# Substitutions in a minibinder against a MafI family immunity protein

Our target was a MafI family immunity protein from Mucilaginibacter.

Target sequence: MVFGYRKLNRALKELISKAKETALPQKDITSAEEFVEYGEPLLALEQLVEQLFEFSIPISAELYDAVEQCGILMDMPADKYFYLKELIK

Starting minibinder: GLSPKERQVLRRIIGVAARGNLPAVRLYADQVKDDMSPEVREVLQRLASRTDPPSEEEIIELLEVEFQ

Predicted starting complex, target first:
């Protein structure tokens, strides 16, 4: 995927940077970074979203916007991440 | 039968394996294995120990297990 790969990679790094500021365990941050490094951006996003919800981690509206941007860039159905709105403080 | 979480995990790891991304297969398997039944853990370990991507026939067989 030549078109959009750099944009997606940047958006994921921004999301991970915001996620580092939450109470999400470092293990989940490290895993997401490694999935991006290994060229698995969808898995990185899915794991972050699931772990945020599983641990009920409070998030900012800005973090949610970053998740949404990544989801849109990957043409992910919104129902895979929109429930994170429940975690917005 | 497989739990909904186990089906999701298998679908994901089979997809990564089908793309030939063996390092990502190992990473994901290590991350999720402790939450899986012994049967699913064995499948994860088999995929994680491979040095080559699974064949198309192996992918089809794995997908049939996921949908039982």
């Amino acid at each position: 995927m030549v078109f959009g790969y750099r944009k997606l990679n940047r958006a994921l790094k921004e999301l991970i940077s915001k996620a580092k500021e939450t109470a999400l365990p470092q293990k989940d941050i490290t895993s997401a970074e490694e999935f991006v490094e290994y060229g698995e951006p969808l898995l990185a996003l899915e794991q972050l979203v699931e772990q945020l919800f599983e641990f009920s981690i409070p998030i900012s509206a800005e973090l949610y916007d970053a998740v949404e941007q990544c989801g849109i860039l990957m043409d992910m159905p919104a129902d895979k991440y929109f429930y994170l709105k429940e975690l917005i403080k | 039968g497989l739990s909904p979480k186990e089906r999701q995990v298998l679908r994901r790891i089979i997809g990564v394996a089908a793309r030939g991304n063996l390092p990502a297969v190992r990473l994901y398997a290590d991350q999720v294995k402790d939450d899986m039944s012994p049967e699913v853990r064995e499948v994860l370990q088999r995929l994680a120990s491979r040095t080559d991507p699974p064949s198309e026939e192996e992918i089809i067989e794995l997908l049939e297990v996921e949908f039982q």

All structures and binding effects here were computed rather than measured, and could be mistaken.

## Round 1: Val16Tyr and Arg19His

We began with binder mutant Val16Tyr/Arg19His, and predicted binding was greatly diminished. In the starting design, our first template, both residues met target Glu40 from helix 1: Val16 through packing, Arg19 through a salt bridge. The variant had no reliable pose. Tyrosine may have crowded the site while histidine gave up the charge pairing.

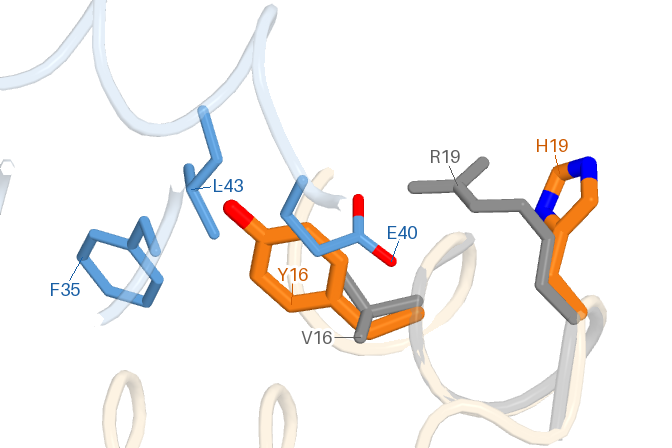
Val16Tyr and Arg19His overlaid on the earlier pose, with old side chains gray, new ones orange, and target Phe35, Glu40 and Leu43 blue. Only one of the repeated predictions is pictured each time, with dashes for its possible hydrogen bonds; the text follows the consensus of the predictions, so the two can differ.

## Round 2: Arg19Trp and Tyr28Gln

The Arg19Trp/Tyr28Gln variant showed sharply reduced binding in the prediction. Tryptophan could not replace Arg19's salt bridge, and glutamine removed the helix 2 ring that had rested against target Phe35, Leu43 and Gln47. Either loss might explain why no convincing complex emerged.

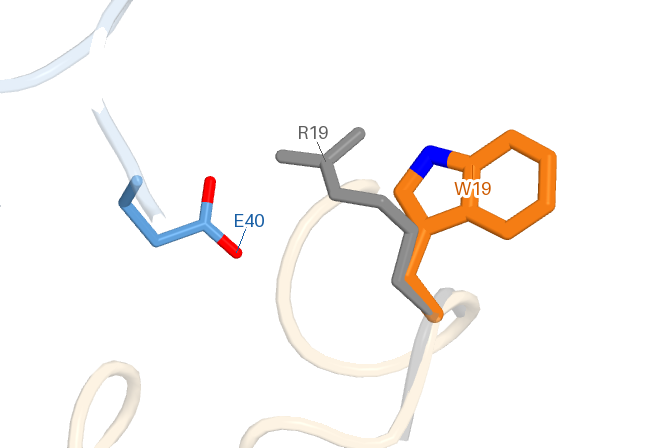
Arg19Trp overlaid on the earlier pose, beside target Glu40.

## Round 3: Leu63Ala and Glu64Arg

Against the template, Leu63Ala with Glu64Arg was predicted to bind more strongly, and we carried both forward. Neither helix 4 position held a steady target contact before or after, so contacts did not explain the gain. Perhaps a more positive binder suited this acidic site.

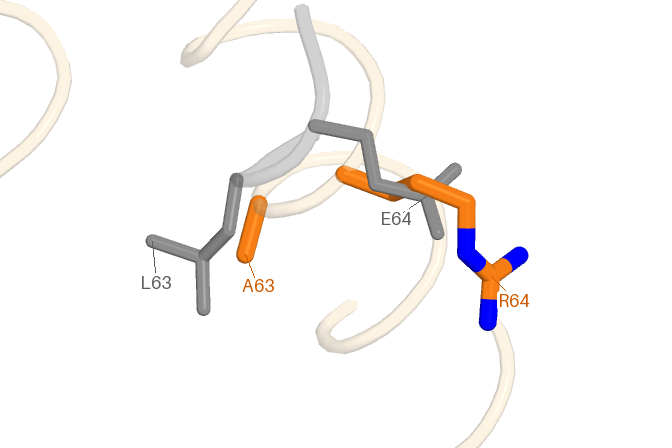
Leu63Ala and Glu64Arg, with no target residue near enough to draw.

## Round 4: Ala24Ile, Leu27Tyr and Tyr28Phe

By the model's reckoning, Ala24Ile/Leu27Tyr/Tyr28Phe was a far weaker binder than the template. Along helix 2, Ala24 had sat against target Glu40, and Leu27 against target Glu34, Phe35 and Tyr38. Both side chains grew while position 28 lost its hydroxyl. That may have spoiled a close fit, although the variant's placement was too uncertain to tell.

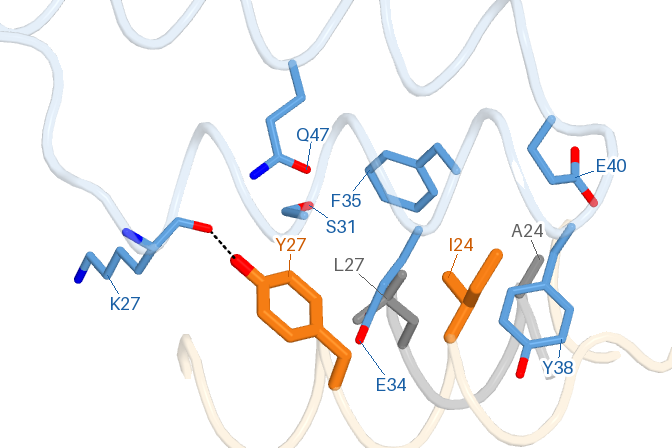
Leu27Tyr and Ala24Ile near target Glu34, Phe35, Tyr38 and Glu40.

## Round 5: Lys5Asn, Val16Lys and Tyr28Asn

The computed outcome of Lys5Asn, Val16Lys and Tyr28Asn was a large loss of binding. Lys5 had paired with target Glu50, which neutral asparagine could not do by charge. Compact Val16 became long and charged, and Tyr28's packing ring disappeared. With no trustworthy pose and three changes together, we could not divide the blame.

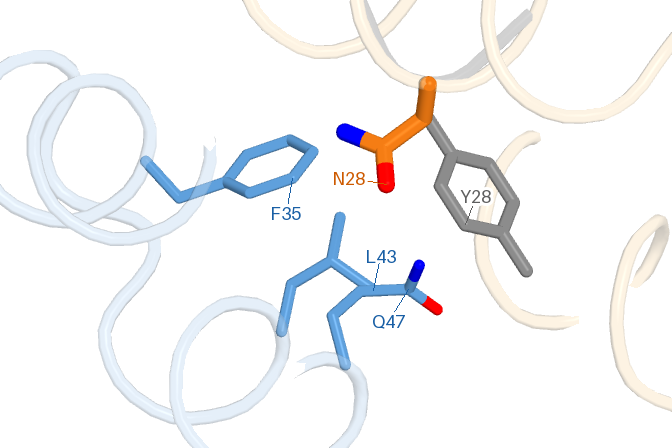
Tyr28Asn overlaid on the earlier pose, with target Phe35, Leu43 and Gln47.

## Round 6: Gly15Arg and Gln31Arg

Next came mutant Gly15Arg/Gln31Arg; predicted binding was enhanced, and it became the template. Gly15 had made no lasting contact, whereas Arg15 lay against target Leu42 and formed a salt bridge with target Glu46. Gln31 had only grazed target Ser31, Phe35 and Gln47; Arg31 packed against that serine and hydrogen-bonded to it. Binder Lys5 also gained a salt bridge to target Glu54.

Arginine offers a long stem for packing and a charged tip, which plausibly suited a surface mixing hydrophobic and acidic residues. The credit belonged to the pair, since neither was tried alone.

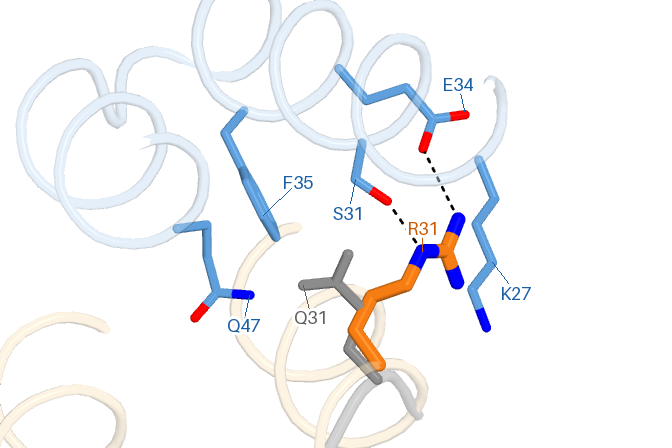
Gln31Arg with target Lys27, Ser31, Glu34, Phe35 and Gln47.

## Round 7: Val9Ala, Val16Leu and Ile60Ala

The Val9Ala/Val16Leu/Ile60Ala variant showed reduced binding in the model. Positions 9 and 60 had no stable target contact in either form. Leu16 kept valine's packing against target Glu40 and also reached target Leu43. However, binder Arg15, Ala24 and Tyr28 lost their packing against target Leu42, Glu40 and Gln47, respectively. The longer side chain may have displaced its neighbours.

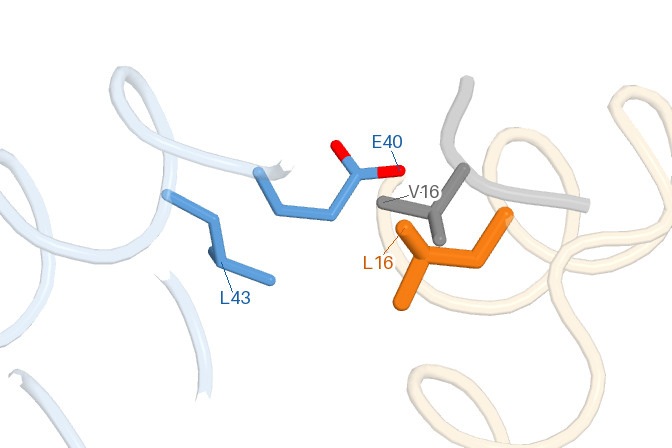
Val16Leu beside target Glu40 and Leu43.

## Round 8: Pro4Ala, Gln8Glu and Val16Leu

Compared with the template, Pro4Ala/Gln8Glu/Val16Leu was predicted to be weaker. Position 4 stayed out of steady contact, and position 8 lost its faint touch on target Glu50. Leu16 again reached target Leu43 while binder Arg15 and Ala24 lost packing, and Lys5's bridge to target Glu54 broke. The repetition cast suspicion on the leucine.

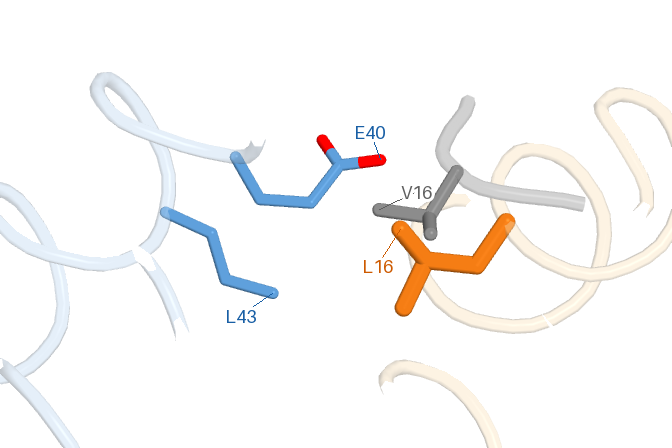
Val16Leu with target Glu40 and Leu43.

## Round 9: Val16Lys, Asn21Met and Arg31Tyr

The model judged Val16Lys/Asn21Met/Arg31Tyr a much weaker binder than the template. From its loop, Asn21 had hydrogen-bonded to target Glu40 and the backbone of target Tyr38, bonds that methionine's side chain could not donate. Tyrosine replaced the flexible arginine at target Ser31 with a stiff ring. Any attraction between Lys16 and target Glu40 apparently failed to compensate, and no dependable pose was found.

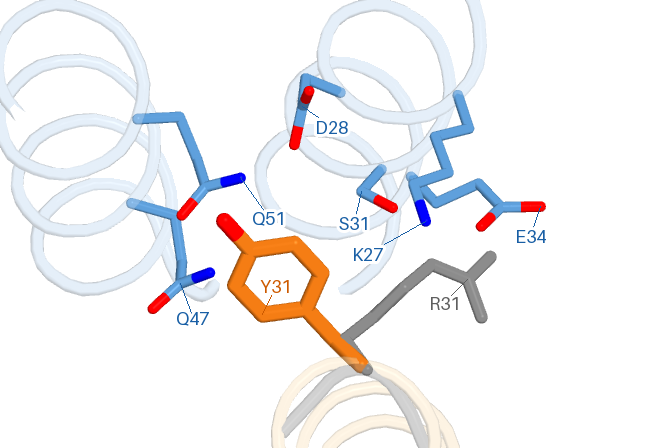
Arg31Tyr overlaid on the earlier pose, near target Lys27, Asp28, Ser31 and Glu34.

## Round 10: Lys5Arg, Arg12Asn and Tyr28Asn

For Lys5Arg, Arg12Asn and Tyr28Asn, the predicted outcome was a heavy loss. Position 5, the partner of target Glu54, kept its charge. Arg12, though, had packed against target Leu43 and Glu46 and formed salt bridges with target Glu46 and Glu50. Short, neutral asparagines probably replaced neither that reach nor Tyr28's ring, and the binder could not be placed with confidence.

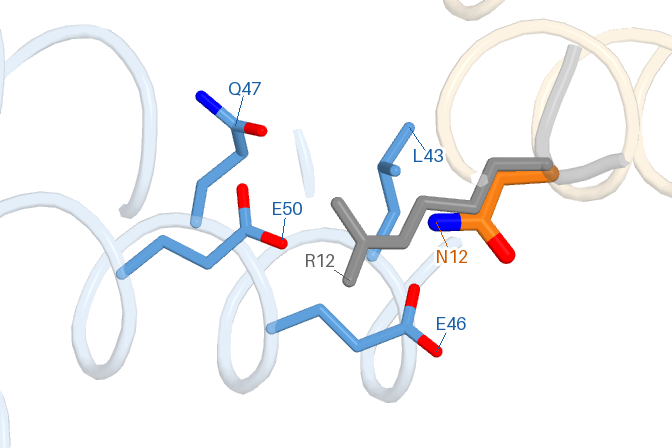
Arg12Asn overlaid on the earlier pose, with target Leu43, Glu46, Gln47 and Glu50.

## Round 11: Arg12Pro, Asn21Met and Tyr28Leu

In mutant Arg12Pro/Asn21Met/Tyr28Leu, modelled binding was severely diminished. Proline removed Arg12's charge and may have distorted helix 1, while methionine again took away the loop's hydrogen-bonding amide. Leucine kept position 28 hydrophobic, but offered no ring to target Phe35. The pose was unresolved, so these explanations remained inferences.

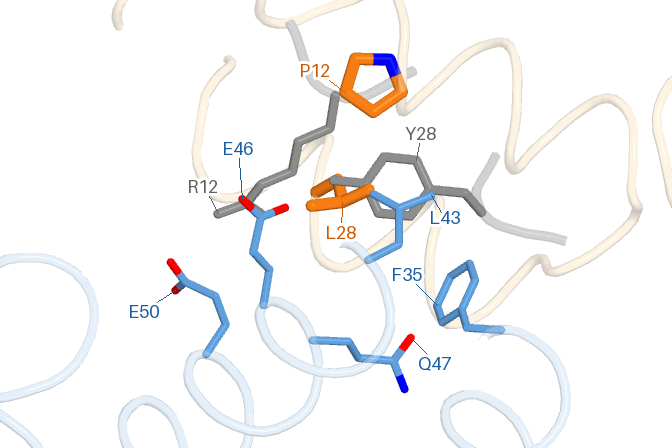
Arg12Pro and Tyr28Leu with target Phe35, Leu43, Glu46, Gln47 and Glu50.

## Round 12: Val16Leu and Gln45Glu

The Val16Leu/Gln45Glu variant showed lower predicted binding. Position 45, on helix 3, made no persistent target contact either way. As Leu16 gained target Leu43, binder Arg12 lost it, suggesting competition for the same surface. Binder Arg15 also left target Leu42, and Lys5 parted from target Glu54.

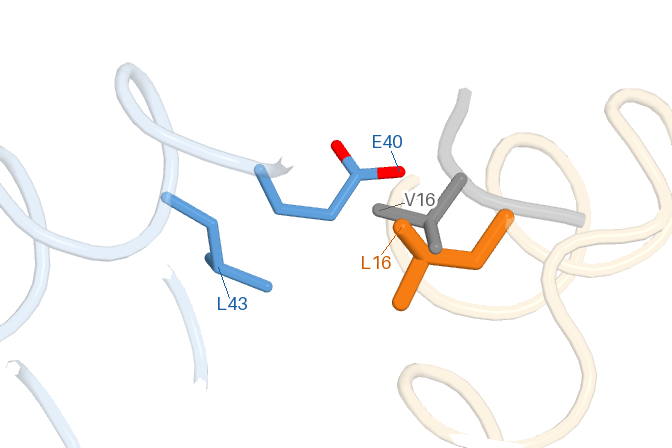
Val16Leu near target Glu40 and Leu43.

## Round 13: Gln8Glu, Glu39Arg and Ile60Ala

Set against the template, Gln8Glu/Glu39Arg/Ile60Ala was computed to be stronger, and we kept all three. Position 8 went from brushing target Glu50 to brushing target Lys80, a suitable partner for glutamate. Positions 39 and 60, on helices 3 and 4, never steadily engaged the target, so contacts explained little. Gln8Glu and Ile60Ala had each appeared in a weaker variant, both times alongside Val16Leu.

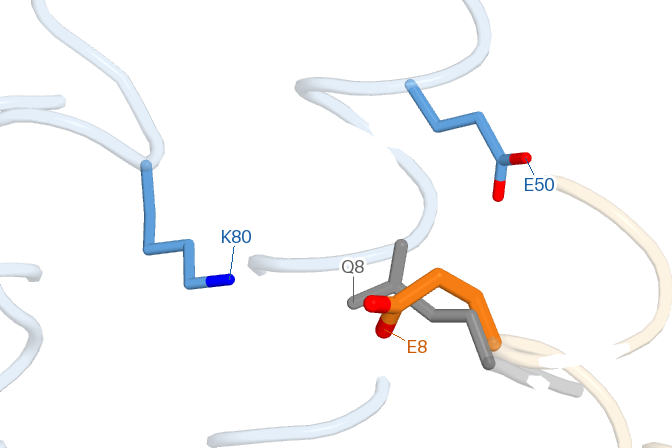
Gln8Glu with target Glu50 and Lys80.

## Round 14: Val16Leu and Phe67Asn

By the model's estimate, Val16Leu/Phe67Asn was a weaker binder than the new template. Position 67, on helix 4, had no regular target partner before or after. Leu16 added target Leu43, but binder Arg12 and Arg15 lost packing and Lys5 lost its salt bridge. Binder Glu8 and Asp35 also came close to target Glu46 and Glu54, respectively, probably adding repulsion.

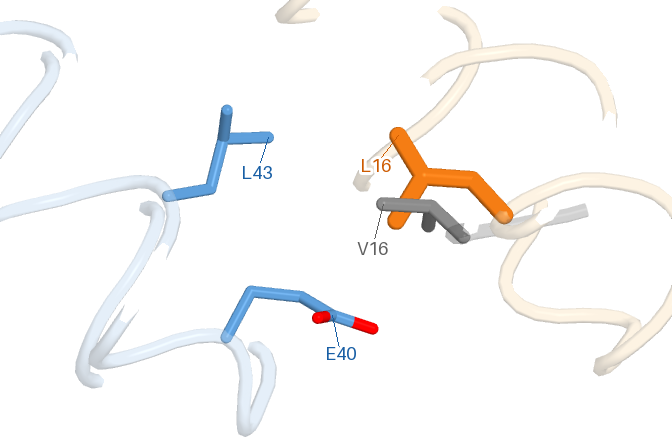
Val16Leu alongside target Glu40 and Leu43.

## Round 15: Val16Leu and Val25Ile

The expected outcome of Val16Leu with Val25Ile was a loss of binding. Position 25, on helix 2, stayed without a steady target contact. Leu16 reached target Leu43, Arg19 gained packing against target Glu40, and Lys5 switched from target Glu54 to Glu50. Binder Glu8 again approached target Glu46, and those like charges may have offset the added packing.

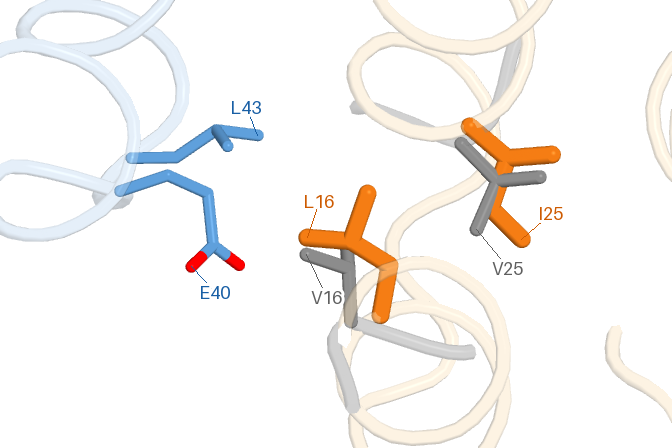
Val16Leu and Val25Ile with target Glu40 and Leu43.

## Round 16: Val16Leu and Glu66Gln

With mutant Val16Leu/Glu66Gln, predicted binding was diminished. Neither residue at position 66, on helix 4, held onto the target. Leu16 picked up target Leu43, but Arg15 lost both its packing against target Leu42 and its bridge to target Glu46. Binder Glu8 drew near that same glutamate, and Lys5 lost target Glu54. A local gain again seemed to unsettle helix 1.

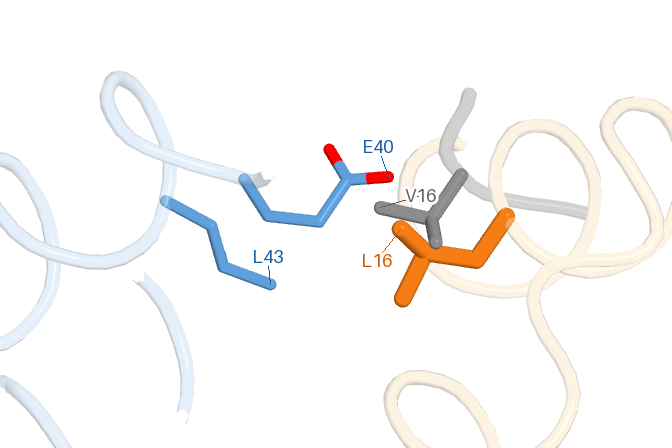
Val16Leu next to target Glu40 and Leu43.

## What this target wanted from a binder

The best design came from round 13 and carried Gln8Glu, Gly15Arg, Gln31Arg, Glu39Arg, Ile60Ala, Leu63Ala and Glu64Arg. It was predicted to bind far better than the start, with a confidently modelled interface.

Final sequence: GLSPKEREVLRRIIRVAARGNLPAVRLYADRVKDDMSPRVREVLQRLASRTDPPSEEEIAELARVEFQ

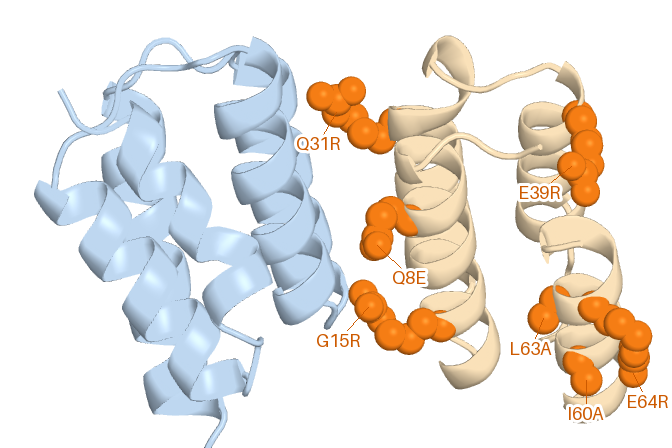
The whole final complex, with the target pale blue, the binder pale orange, and side chains that differ from the start as orange spheres.

On helix 1, the predictions favored long, positive side chains facing the target's glutamates: Lys5 at Glu54, Arg12 at Glu46 and Glu50, Arg15 at Glu46, and Arg19 at Glu40. Arg12 and Arg15 also covered target Leu43 and Leu42, respectively.

In the loop and helix 2, they favored a hydrogen-bonding Asn21 for target Glu40 and the Tyr38 backbone, followed by Pro23, Leu27 and aromatic Tyr28 across the target's Phe35, Tyr38 and Leu43 patch. Binder Arg31 ended up bonded to target Asp28 and Ser31, despite the like charge of target Lys27 nearby.

The predictions also favored keeping a compact valine at position 16. Every variant with leucine there fared worse, and those with lysine or tyrosine far worse, though always with other substitutions present. With that same caution, they argued against replacing Arg12, Arg19, Asn21 or Tyr28, and against adding bulk that gained a contact at its neighbours' expense.